# Mutating a minibinder against the FAD assembly factor SdhE

Target, SdhE from a Deltaproteobacteria bacterium: MDEERDIIIKKIRFHASKRSSLELELVLNRFLDRCLESFDCDELLSVEKLLSVDDLELSKAIFRKKSPPVEMEHGLWQRILDSIYEDE

Starting binder, 92 residues: QEEEEEEEEGGASEEEAEALEERLERIMDSFARELRKVRRRKRAGEDAAEVKRETRRIFRRYLARHDRRARRVFPRIYRYFLRRLKILARLL

Predicted complex (target, then binder):
Amino acid sequence: MDEERDIIIKKIRFHASKRSSLELELVLNRFLDRCLESFDCDELLSVEKLLSVDDLELSKAIFRKKSPPVEMEHGLWQRILDSIYEDE
Amino acid sequence: QEEEEEEEEGGASEEEAEALEERLERIMDSFARELRKVRRRKRAGEDAAEVKRETRRIFRRYLARHDRRARRVFPRIYRYFLRRLKILARLL
């Protein structure tokens, strides 16, 4: 249980770190650092799908604050955007 | 006269917007290259206050490269790129 979750989390972090865009790398790592440990299994799967989106589409969604580029649980996308844009 | 109105909705205005976006993407690439150098210094153990000062210095230099006319004519394009500049500088 914890091992399976840990594997998914490691995959998510790996894909976030492998973006060609510095700005995506920084915003994705910020979101993951703040939120990843709080996600349930369905949310983790949705995040994994989000990270399969190419850099251009993902950048437009994040930096133009558009609708999520993949189907997500209600409220999850707003939590992601909030985690990126909120000051500490 | 009629062409001027259509320009705002399509033709020449669209070309100008695309040229602006291309120019701003090149500025973003240049900014990211500068910040990667700062990140290497940070990862090598440079003092956090010095890293922060250098990041702010670079950000302000790139902020000063604003085109006042472009800001007035294409405010949404400009806000999009400014948001990206701010995020990079903040999160580095």
């Amino acid at each position: 249980m914890d091992e399976e979750r840990d594997i998914i989390i490691k995959k998510i972090r790996f894909h976030a770190s492998k973006r060609s865009s510095l700005e995506l790398e920084l915003v994705l790592n910020r979101f993951l650092d703040r939120c990843l440990e709080s996600f349930d299994c369905d949310e983790l799967l949705s995040v994994e799908k989000l990270l399969s989106v190419d850099d251009l589409e993902l950048s437009k969604a994040i930096f133009r604050k558009k609708s999520p580029p993949v189907e997500m649980e209600h409220g999850l996308w707003q939590r992601i955007l909030d985690s990126i844009y909120e000051d500490e | 006269q009629e062409e001027e109105e259509e320009e705002e909705e399509g033709g020449a205005s669209e070309e100008e917007a695309e040229a602006l976006e291309e120019r701003l993407e090149r500025i973003m690439d240049s900014f990211a290259r500068e910040l990667r150098k700062v990140r290497r210094r940070k990862r090598a153990g440079e003092d956090a206050a010095e890293v922060k000062r250098e990041t702010r210095r670079i950000f302000r230099r790139y902020l000063a490269r604003h085109d006042r006319r472009a800001r007035r004519v294409f405010p949404r394009i400009y806000r999009y790129f400014l948001r990206r500049l701010k995020i990079l500088a903040r999160l580095l």

The site on SdhE was mostly helical. One part, around target L22, V27 and R30, mixed hydrophobic side chains with the acidic E23 and E25. The other ran from target S59 to K65 and included the aromatic F63 and the basic R64. The binder met this surface with its helices 1 and 4.

All structures and effects on binding described here were computed predictions, and none was measured. Each mutant was compared with the baseline, the best design up to that point. Mutations always refer to the binder.

## The contact helices and the chain ends

The M28N/R39F/Y80W/R90Y mutant, modelled with the target, was seemingly a far weaker binder. It could not be placed reliably. Binder R39 had formed a salt bridge with target E25, which phenylalanine cannot do, and Y80 had lain against target F63 and R64. Removing R90's positive charge from beside target R30 did not rescue the combination.

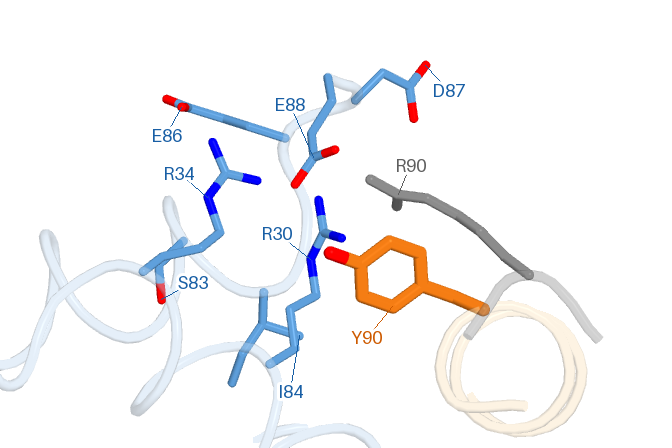
R90Y overlaid on the earlier pose near target R30, I84 and E86, with the old side chain gray, the new one orange and target residues blue. Here and below, any dashes link polar atoms that lie close in one sampled model; some don't hold up in repeat predictions, and the text doesn't count them.

E2D was expected to leave affinity about the same. Neither acid made a lasting target contact from the N-terminal loop, so shortening the side chain probably mattered little. The starting design remained the baseline.

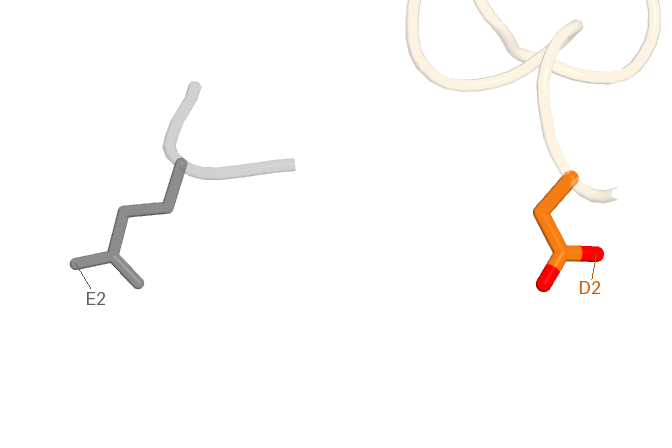
E2D with the two binders overlaid and no target residue close enough to draw.

In the A32P/R84P/R90F/L92V mutant, predicted binding was much weaker than in the baseline, and no dependable complex emerged. Binder A32 had rested against target L22, while R84 had paired with target E23 and touched F63. Proline lacks the backbone NH that a helix needs, so the mutations may have distorted both contact helices.

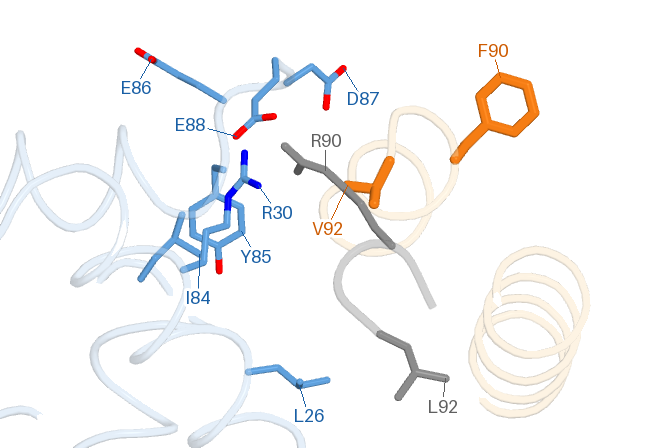
R90F/L92V overlaid on the earlier pose near target L26, R30 and I84.

With Q1S/E2D/E5L/L88V, the interaction was predicted to be stronger, and this mutant became the baseline. In helix 4, L88 had contacted target L22 and E23, whereas the shorter valine fitted against E23 and L26. In the N-terminal loop, L5 reached target R64, D2 brushed target K60 and S1 stayed free.

Helix 1 also gained contacts. Binder L35 met target L22, and R36 added a salt bridge to target E25 and a hydrogen bond to the target R19 backbone. Valine may have let the helices settle closer to the target, but no single mutation could be credited.

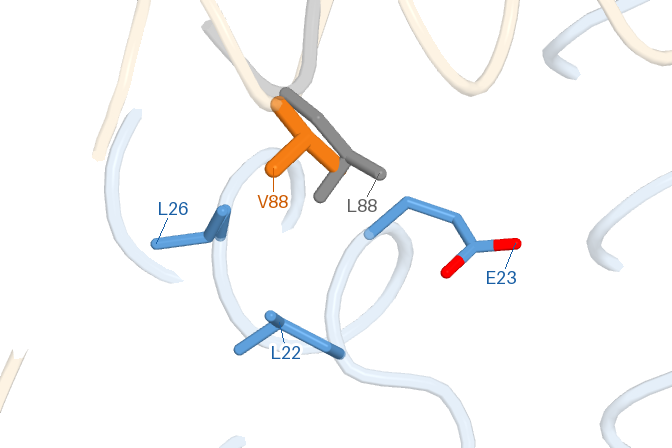
L88V beside target L22, E23 and L26.

The D2A/M28S/R39S/L91M mutant was modelled as a far weaker binder, with no trustworthy placement. Positions 2 and 28 had made only glancing contacts. The likelier costs were the loss of R39's salt bridge to target E25 and the change at L91, whose branched side chain had nestled against target L26, V27 and R30.

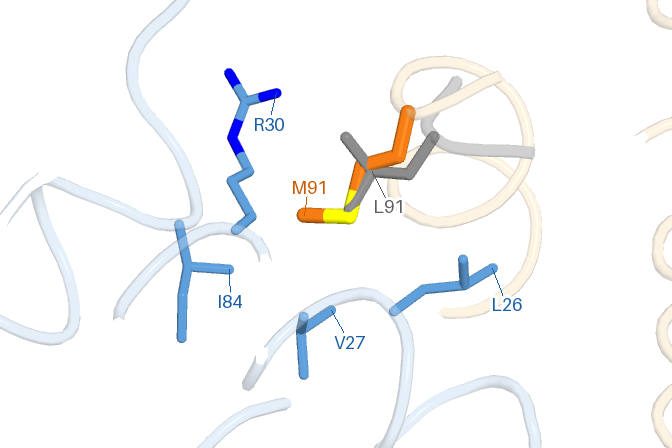
L91M beside target L26, V27 and R30.

E21R/R36K/L91F/L92G was expected to lower affinity sharply, and its position on the target was unresolved. Binder E21 had paired with target R64, so arginine there would set two positive charges together. Lysine kept R36's charge but lacked the guanidinium group suited to bonding with the backbone of target R19 and S20. Either change, or the bulkier ring at position 91, could have contributed.

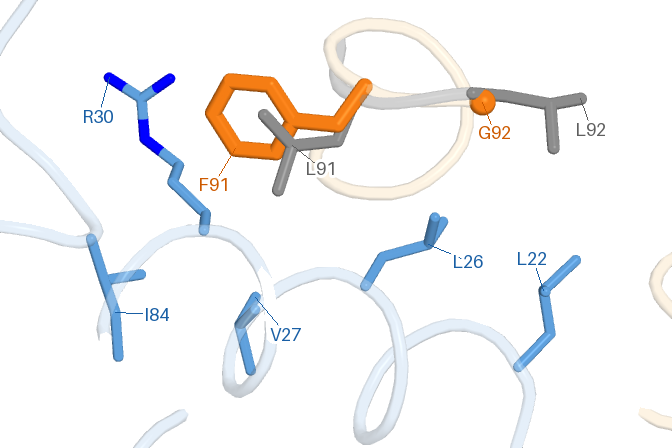
L91F/L92G near target L22, L26, V27 and R30.

## Position 80 and the surface around target F63

In the S1W/L5Q/E25I/Y80W mutant, predicted binding was far weaker than in the baseline, and the binder shifted. Y80 had hydrogen-bonded to target S59 while lying against S59, K60, F63 and R64. Tryptophan instead touched target K65, and Q5 lost the contact with target R64.

Binder I25 now met target S59 and K60, and binder E18 paired with K60. However, L35 left target L22 and R36 lost its backbone hydrogen bonds. The new contacts apparently did not make up for the old ones.

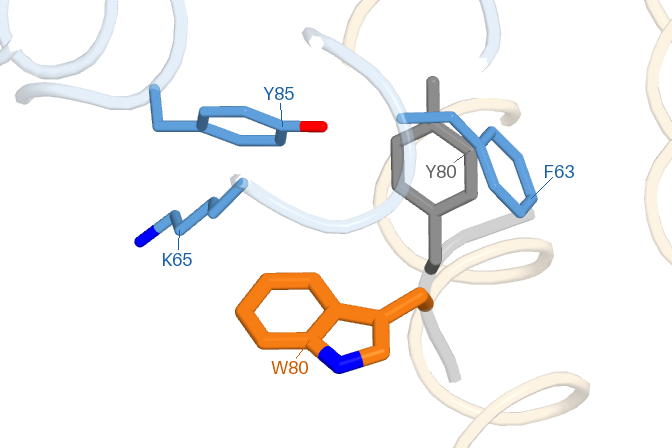
Y80W with the two binders overlaid, near target F63, K65 and Y85.

With L5V/L35K/R36M/Y80F, the interaction was predicted to be strongly disfavoured, and no reliable pose was found. Lysine put a charge where L35 had met the hydrophobic target L22. Methionine could not reproduce R36's polar bonds, and phenylalanine lacked Y80's hydroxyl. Their separate costs could not be read from this mutant.

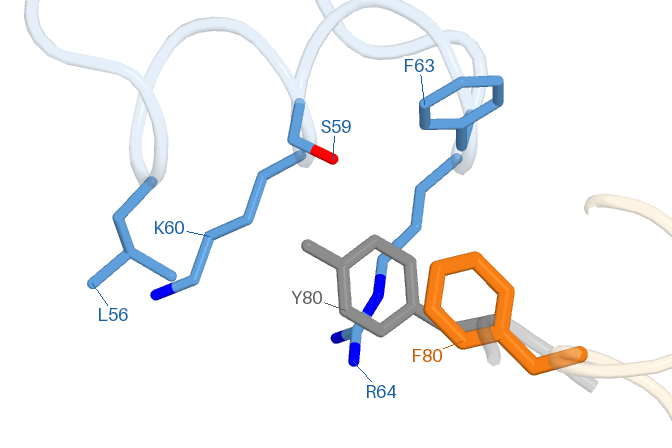
Y80F, one of this mutant's changes, near target S59, K60, F63 and R64.

The single Y80F mutant was seemingly a weaker binder when modelled. The ring still lay against target S59, K60, F63 and R64, but the hydrogen bond to S59 was gone, and binder L35 lost touch with target L22. Since tyrosine and phenylalanine differ only by a hydroxyl, that group probably helped hold the binder in place.

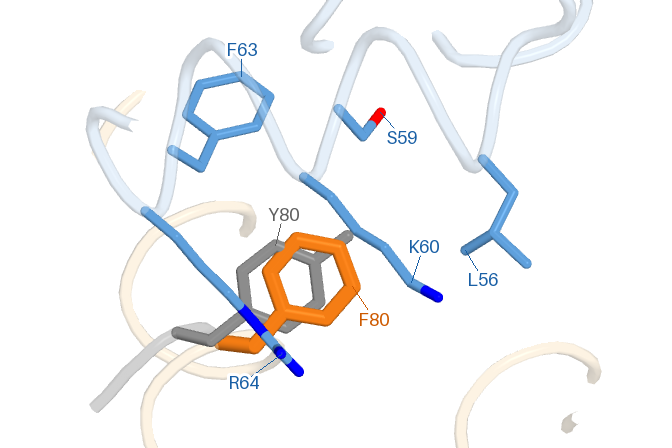
Y80F alone beside target S59, K60, F63 and R64.

## Around target L22 and E23

L35M was expected to raise affinity, and it was carried into the baseline. The contacts did not explain the gain. Methionine only grazed target L22, against which leucine had sat more fully, and binder R36 gave up its bonds to target R19 and E25. R36 did retain its hydrogen bond to the target S20 backbone.

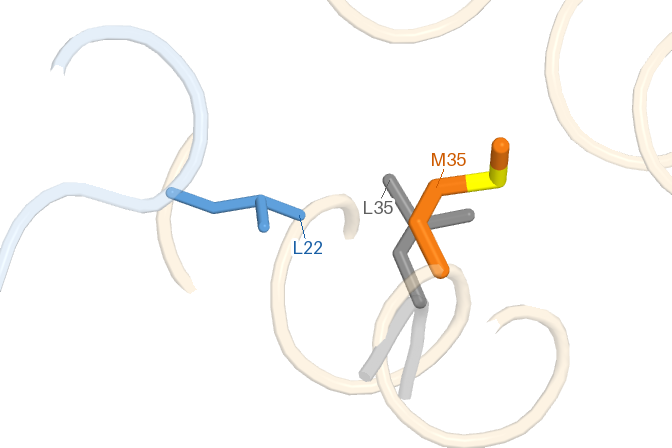
L35M beside target L22.

In the A32I/R43K/R84L/L92E mutant, predicted binding was much weaker than in the baseline, with no credible arrangement of the two chains. Leucine could not replace R84's salt bridge to target E23, and isoleucine may have crowded target L22 where A32 had fitted. Positions 43 and 92 had been at the fringe of the interface.

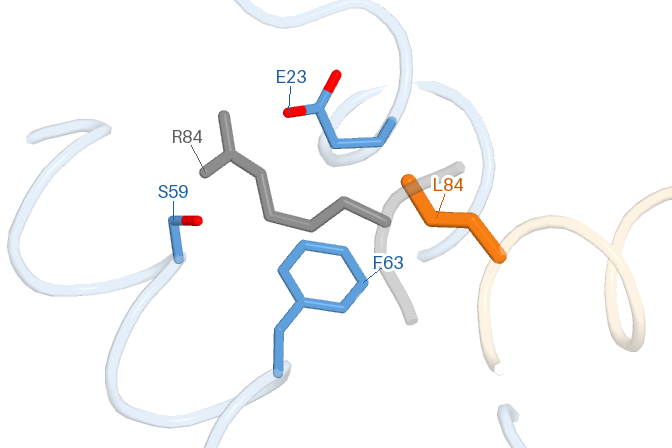
R84L overlaid on the earlier pose near target E23, S59 and F63.

With R36H alone, the interaction was predicted to be strongly disfavoured. Arginine had touched target L22 and reached the backbone of S20. Histidine bonded to the L22 backbone instead and lay against target L22, E25 and L26. Touching more residues did not compensate, which suggested that arginine's reach to S20, or its positive charge near the acidic E25, mattered more.

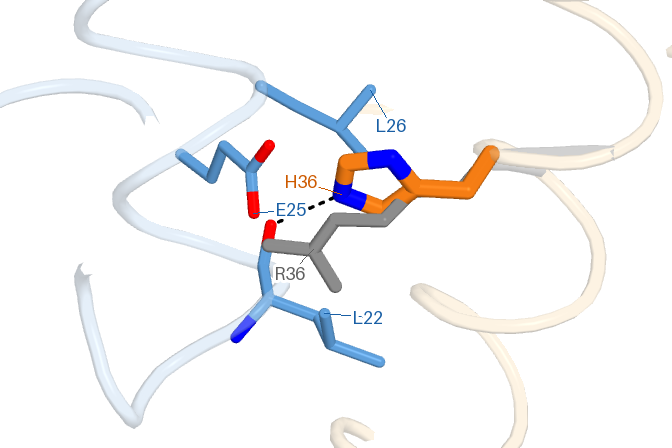
R36H with the two binders overlaid, beside target L22, E25 and L26.

## The charged rim and the aromatic contact

The E21D/R39H/R76K/V88K mutant was modelled as a far weaker binder and had no dependable pose. Aspartate shortened the acid that paired with target R64, and the mostly neutral histidine was a poor substitute for R39 opposite target E25. Lysine at position 88 might have paired with target E23, but it also brought a charge up to the hydrophobic L26.

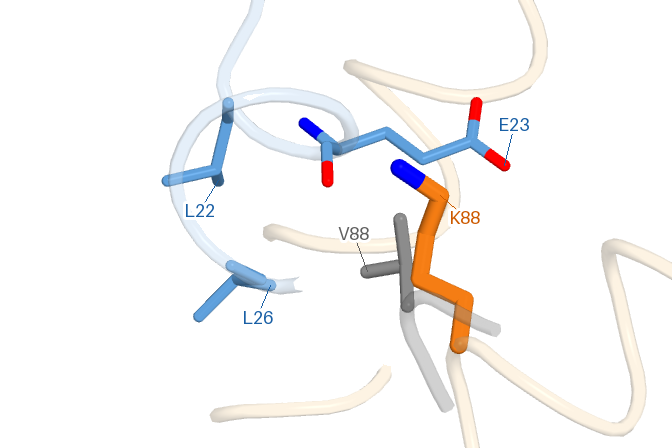
V88K beside target L22, E23 and L26.

M28L/A32Q/R39Y/Y80I was expected to lower affinity, though less drastically. Binder Q32 made new hydrogen bonds around target S21, L22 and E23, and Y39 traded the salt bridge for contact with target L22 and L26. R36 regained its pairing with target E25, while L28 made no lasting contact.

In helix 4, I80 touched only target R64, and I87 lost target F63. The gains along helix 1 apparently could not offset the accompanying losses.

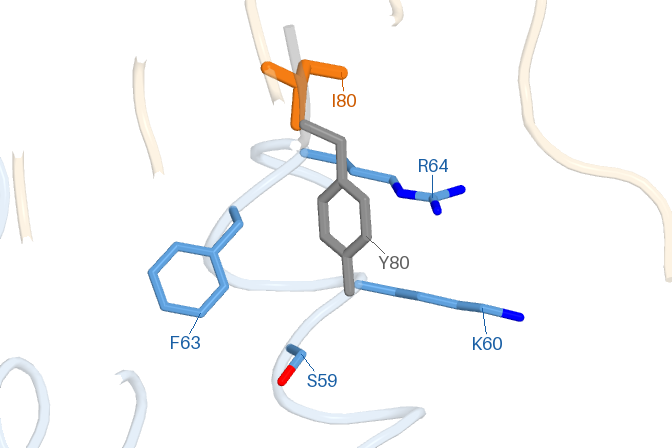
Y80I near target S59, K60, F63 and R64.

In the Y80E mutant, predicted binding was weaker than in the baseline. Glutamate formed a salt bridge with target R64 and still touched F63, but it lost target S59 and K60. A complementary charge thus seemed to be worth less here than tyrosine's broad ring and hydroxyl.

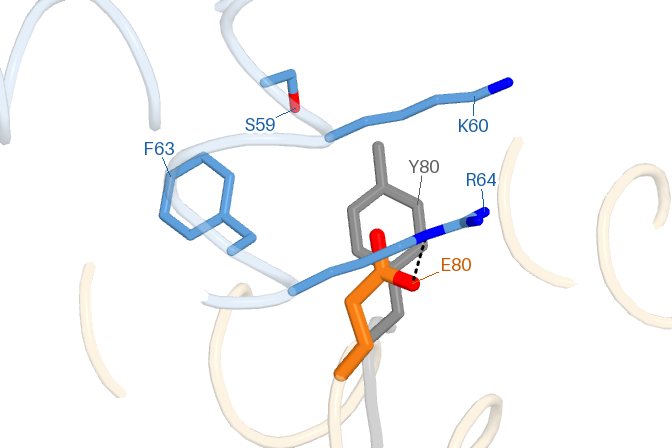
Y80E beside target S59, K60, F63 and R64.

With M28S/R36K/R39Y/R83S, the interaction was predicted to be strongly disfavoured, and the binder could not be placed with confidence. The mutations removed the arginines that had bonded to target S20, E25 and F63. Serine relieved R83's unfavourable proximity to target K65, but was probably too short to keep its hydrogen bond to the F63 backbone.

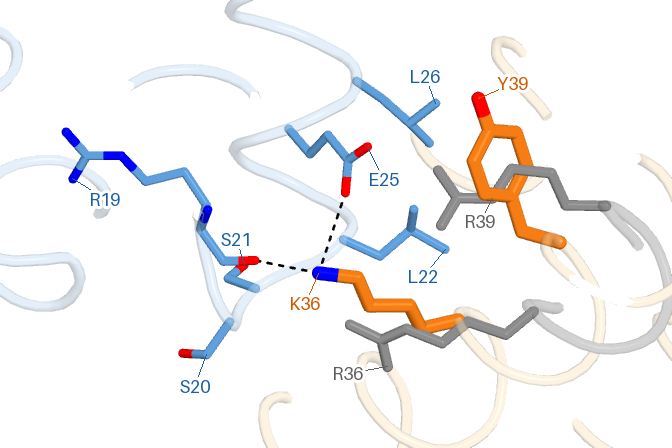
R36K/R39Y near target S20, L22, E25 and L26.

The E21Q/M35F/Y80L/R84Q mutant, modelled with the target, was seemingly a far weaker binder and yielded no reliable complex. The glutamines removed the charges that had paired with target R64 and E23. Leucine lacked Y80's ring and hydroxyl, and phenylalanine added rigid bulk near target L22. Any of these could have contributed.

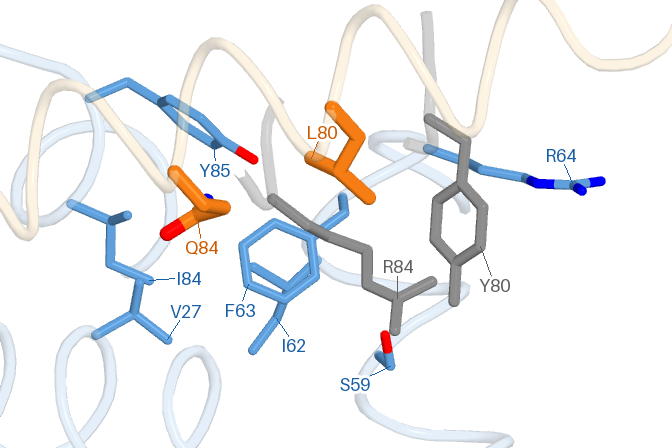
Y80L/R84Q overlaid on the earlier pose near target S59, F63 and R64.

## The interface as a whole

The best design carried Q1S/E2D/E5L/L35M/L88V. It was predicted to bind far better than the starting design, and its interface was modelled with confidence.

Final binder: SDEELEEEEGGASEEEAEALEERLERIMDSFAREMRKVRRRKRAGEDAAEVKRETRRIFRRYLARHDRRARRVFPRIYRYFLRRLKIVARLL

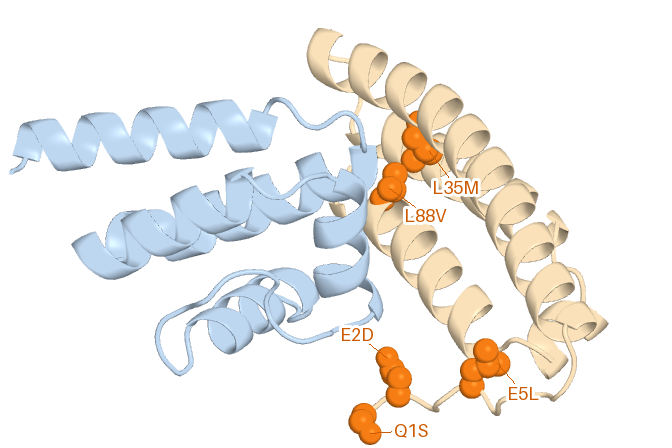
The final complex, with the target pale blue, the binder pale orange and the side chains that differ from the start as orange spheres.

The predictions favoured two binder residues most clearly, because each was tested alone. Position 80 preferred tyrosine, with its ring against target F63 and R64 and its hydroxyl bonded to S59. Position 36 preferred arginine, which reached the target S20 backbone. Methionine was also favoured over leucine at position 35, for reasons the contacts did not reveal.

Evidence for the rest came from combined mutations and was less certain. The favoured designs had a small A32 against target L22, and aliphatic V88, I87 and L91 over the surface formed by target L26, V27 and F63. Around these, binder E21 paired with target R64, R39 with target E25 and R84 with target E23, while R83 bonded to the target F63 backbone.

The predictions argued against prolines in the contact helices, lysines beside the hydrophobic patch, and removing or reversing the paired charges. Above all, they favoured keeping Y80 and R36, even where a replacement offered a new salt bridge or a wider spread of contacts.